Interviewer: What surface does this minibinder cover on TraA, the plasmid transfer protein from an unclassified Embleya?

Designer: A helical face with small hydrophobic patches among charged side chains, many of them arginines. All structures and outcomes here are computed, and none has been measured.

Interviewer: The target sequence is: MSNPILGDTELITDVALREYCDRARKAFRLLAIELNVSAEELQAFLKEVPDPPAGSGFSPSHKRARLIAGHVRTAADASQHAAASMVRAWRSFERQYELEMNPTKKKSARAFGFEGN

The 85-residue starting binder is: MSREERFAVYQSVDNVVEEAQDRGASEEELDEALIRRFSQMASELSEGGPDGPSRKRSAKVFLRAARPYLSPEAQRVLVRLYERL

With that binder as the reference, is L30D/A65K favourable?

Designer: No, it is predicted to be unfavourable. In the reference, L30 on helix 2 grazes target R91, and the backbone of A65 on helix 3 hydrogen-bonds to target Q80. The variant has no reliable pose, so neither edit can be singled out.

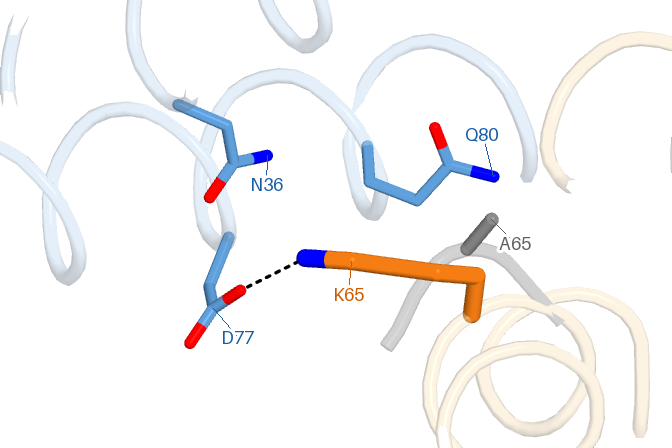
A65K near target N36, D77 and Q80, with the old side chain gray, the new one orange and target residues blue. In every panel, a dashed line is a polar contact in that particular model; the text goes by what most predictions agree on, which may be fewer bonds.

Interviewer: Could I order Y10W/L70A without worrying about binding?

Designer: No, predicted binding drops. Y10 on helix 1 rests against target I33 and Q80 and hydrogen-bonds to N36, while L70, in a loop, makes no lasting contact. Tryptophan adds bulk and lacks the hydroxyl, which may matter, but the edits come together and the placement is uncertain.

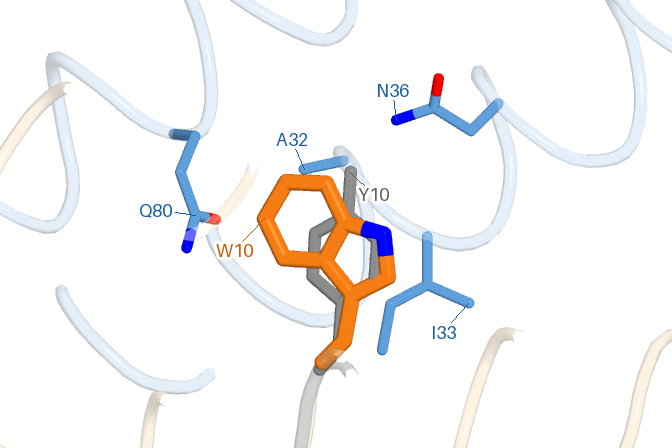
Y10W laid onto the reference pose, with target A32, I33, N36 and Q80.

Interviewer: Would Q21A lose grip?

Designer: Yes, its modelled grip loosens. Q21 on helix 1 lies against target V87. The variant settles into no dependable pose, perhaps because alanine is too short to cover that patch.

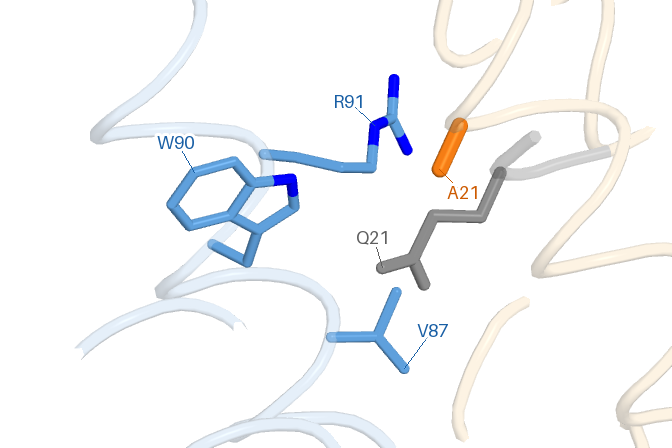
Q21A with target V87, W90 and R91.

Interviewer: Is the effect of L70Y positive, negative or null?

Designer: Negative, as predicted. The binder can no longer be placed with confidence. L70 has no steady hold on the target to lose, so the contacts don't explain this.

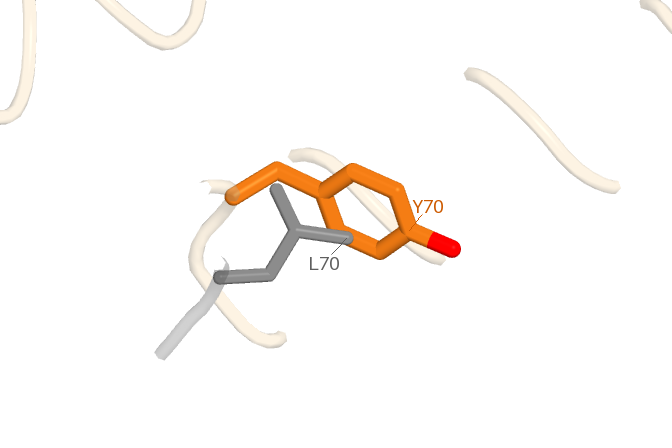
L70Y, with no target residue close enough to draw.

Interviewer: Does R57K affect binding?

Designer: Not appreciably in the prediction. R57 on helix 3 only brushes target E40. Lysine keeps the charge but makes no stable contact, and binder Y10 loses its packing against target Q80. The reference stays.

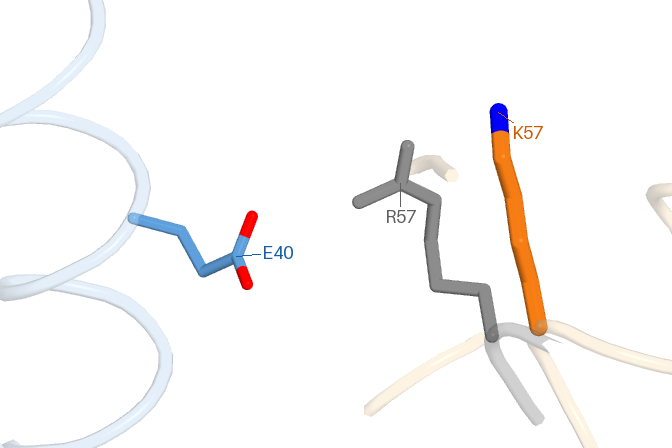
R57K with target E40.

Interviewer: Does D14E damage binding?

Designer: It does, predicted binding suffers. D14 on helix 1 forms salt bridges with target R25 and R29 and lies against R29. Glutamate keeps the charge yet yields no trustworthy pose, suggesting that the acid's reach matters too.

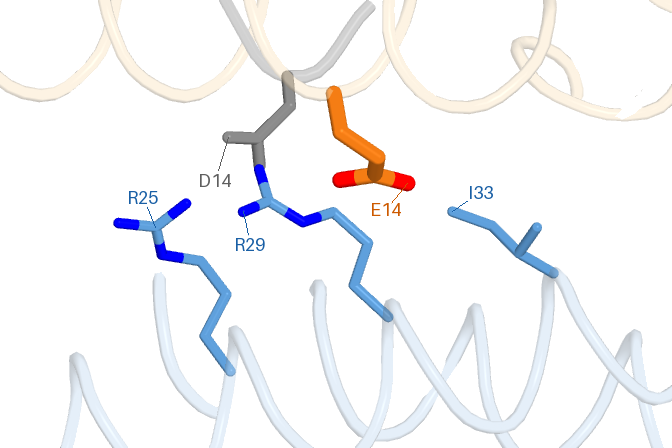
D14E with target R25, R29 and I33.

Interviewer: Is Y69F a favourable change?

Designer: Yes, the prediction favours it. Y69 on helix 3 sits on target A84 and V87, and phenylalanine extends that packing to Q80 and A83. Without a hydroxyl, the ring probably settles better on this largely nonpolar patch. The variant becomes the reference.

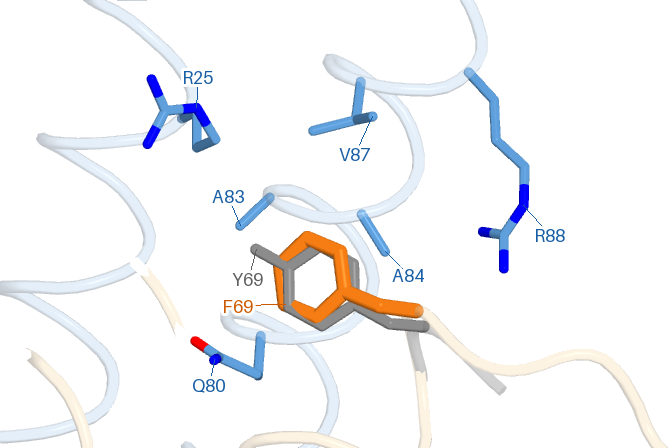
Y69F with target Q80, A83, A84 and V87.

Interviewer: Is D14H/V17A safe to order?

Designer: No, binding is expected to drop. Histidine leans on target R29 and I33 but gives up the aspartate's salt bridges, and shortening V17 on helix 1 removes its contact with target V87. The pose shifts: binder R3 picks up target S38 and E41, while binder E18 and D22 lose their salt bridges to target K26 and R18. Either edit could contribute.

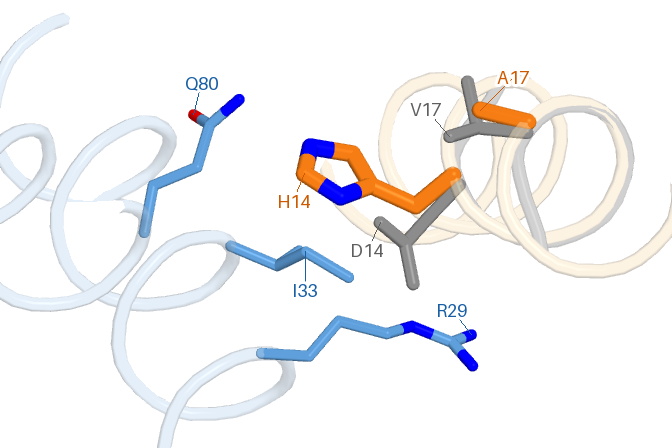
D14H/V17A with target R29, I33 and Q80, the old binder laid onto the new pose.

Interviewer: Would Q21L/E27D loosen the grip?

Designer: No, the predicted grip tightens greatly. In the current reference, Q21 hydrogen-bonds to target D22, whereas leucine packs against target V87 and R91. On helix 2, E27 has no lasting partner, but aspartate forms salt bridges with target R91 and R95. The backbones of binder A25 and S26 also gain hydrogen bonds to R91. Nonpolar packing and charge pairing plausibly cooperate around that arginine, though I can't divide the credit. Both edits carry forward.

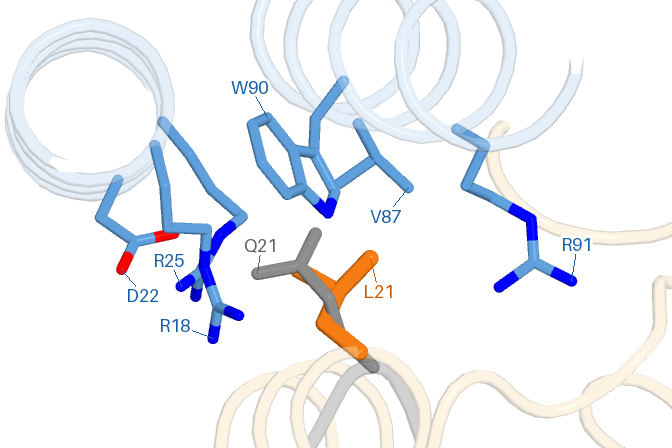
Q21L with target D22, V87, W90 and R91.

Interviewer: Which way does L21V/A25P move affinity?

Designer: Downward, in the model. Valine still touches target V87 but no longer reaches R91. Proline, in the loop, keeps the backbone hydrogen bond that A25 makes to R91. The lost packing is a plausible cause, although proline's stiffness could also contribute.

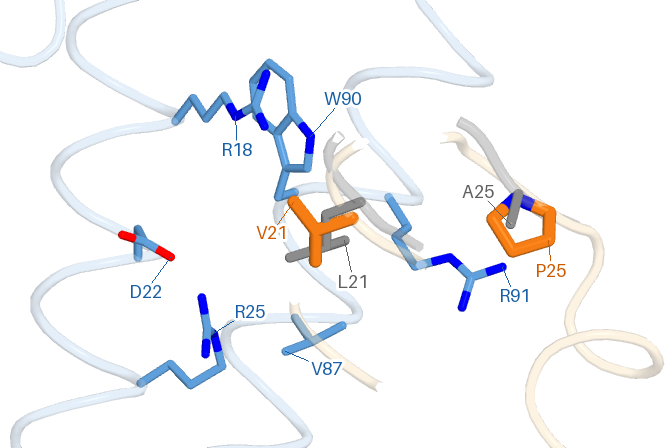
L21V/A25P with target V87, W90 and R91.

Interviewer: Does L21F change how it binds?

Designer: It seems to: predicted binding weakens sharply. Phenylalanine keeps target V87, adds R18, D22 and W90, and makes a backbone hydrogen bond to R18, but leaves R91. Farther away, binder R3 trades target E34 for E41, and binder Y10 trades target R29 for N36. I infer that the ring is too bulky to leave helix 1 seated as before.

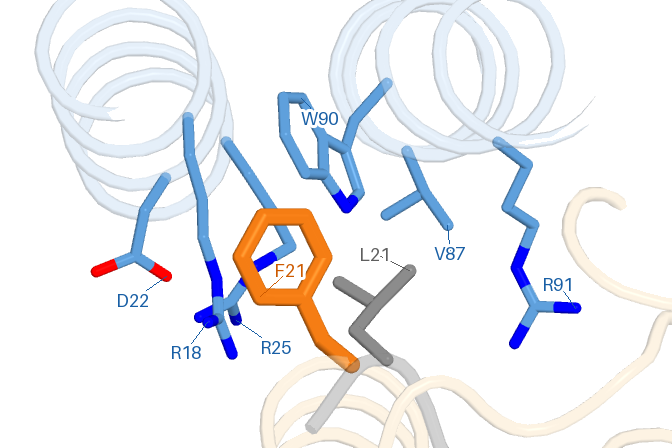
L21F with target R18, D22, V87, W90 and R91.

Interviewer: Does R6I do any damage?

Designer: It doesn't, and modelled binding improves. R6 on helix 1 lies against target N36 and forms a salt bridge with E40. Isoleucine only skims target I33, V37 and E40, so the contacts hardly explain the gain. A compact nonpolar side chain may simply suit the neighbouring I33 and V37. R6I joins the reference.

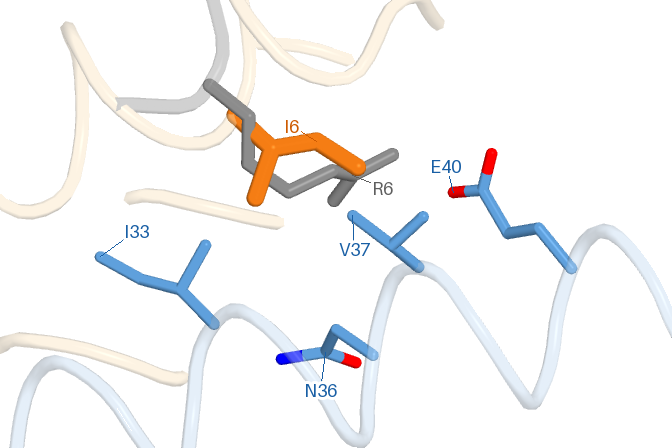
R6I with target I33, N36, V37 and E40.

Interviewer: Would you call A65M favourable?

Designer: No, it is computed to be unfavourable. Methionine keeps the backbone hydrogen bond to target Q80 and adds packing there, while binder V17 gains contact with target V87. Those additions don't account for the decline. There may be little room for a long side chain here.

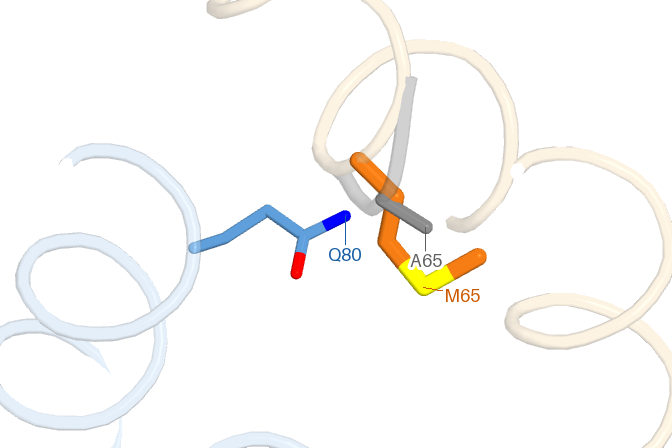
A65M with target Q80.

Interviewer: Can I order V61L without losing binding?

Designer: The prediction says yes, binding should improve. V61 on helix 3 has no persistent target contact, and leucine just reaches target N36. Binder R64 gains a hydrogen bond to N36, and binder I6 now packs against target I33, so the benefit may come from settling its neighbours. This is the new reference.

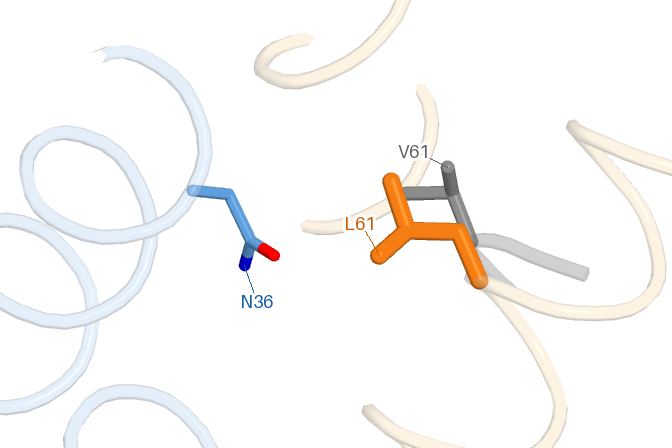
V61L with target N36.

Interviewer: Would P68S lose its hold?

Designer: No, its predicted hold stays about the same. P68 on helix 3 rests on target Q80 and H81, with a backbone hydrogen bond to R88. Serine loses Q80, keeps the rest and hydrogen-bonds to H81, while binder V17 gains packing on target V87. The changes may roughly cancel, and the reference keeps proline.

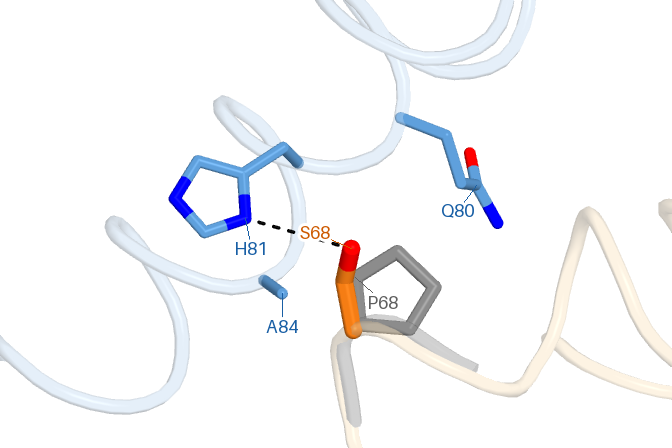
P68S with target Q80, H81 and A84.

Interviewer: Is L30Q positive, negative or null for affinity?

Designer: Essentially null in the prediction. Glutamine turns leucine's glancing contact with target R91 into a hydrogen bond. That arginine is already well engaged, so another partner may add little. Leucine stays.

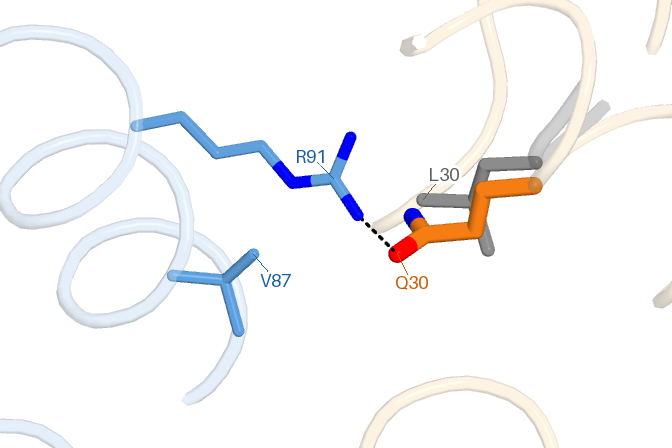
L30Q with target V87 and R91.

Interviewer: Which design comes out best overall?

Designer: The one carrying R6I/Q21L/E27D/V61L/Y69F. It is predicted to bind far better than the start, with a confidently modelled interface.

Its sequence is: MSREEIFAVYQSVDNVVEEALDRGASDEELDEALIRRFSQMASELSEGGPDGPSRKRSAKLFLRAARPFLSPEAQRVLVRLYERL

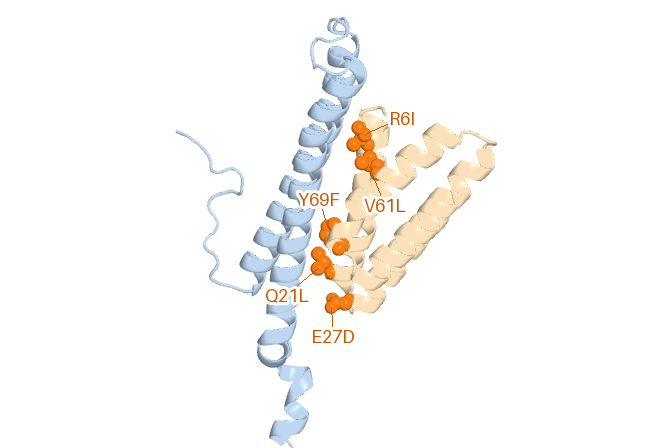
The final complex, with the target pale blue, the binder pale orange and side chains that differ from the start as orange spheres.

Interviewer: What does this target want from a binder?

Designer: The predictions favour well-sized nonpolar side chains on its hydrophobic patches. Binder F69 covers target A83, A84 and V87, and binder L21 spans target V87 and R91. Around target I33, the binder uses I6, F7 and Y10, with Y10 also hydrogen-bonding to target N36 and binder L61 possibly helping nearby.

They also favour acids facing the basic residues: binder D14 at target R25 and R29, binder E18 at target K26, binder D22 at target R18, and binder D27 at target R91 and R95. The backbones of binder A25 and S26 help hold R91, while binder R3 and R64 pair with target E34 and D77.

Binder positions 30, 57 and 68 tolerate glutamine, lysine and serine respectively, without predicted gain. The predictions argue against lengthening D14, placing alanine or phenylalanine at 21, enlarging A65, or putting tyrosine at 70. Extra contacts alone are a poor guide, since fit appears to matter more.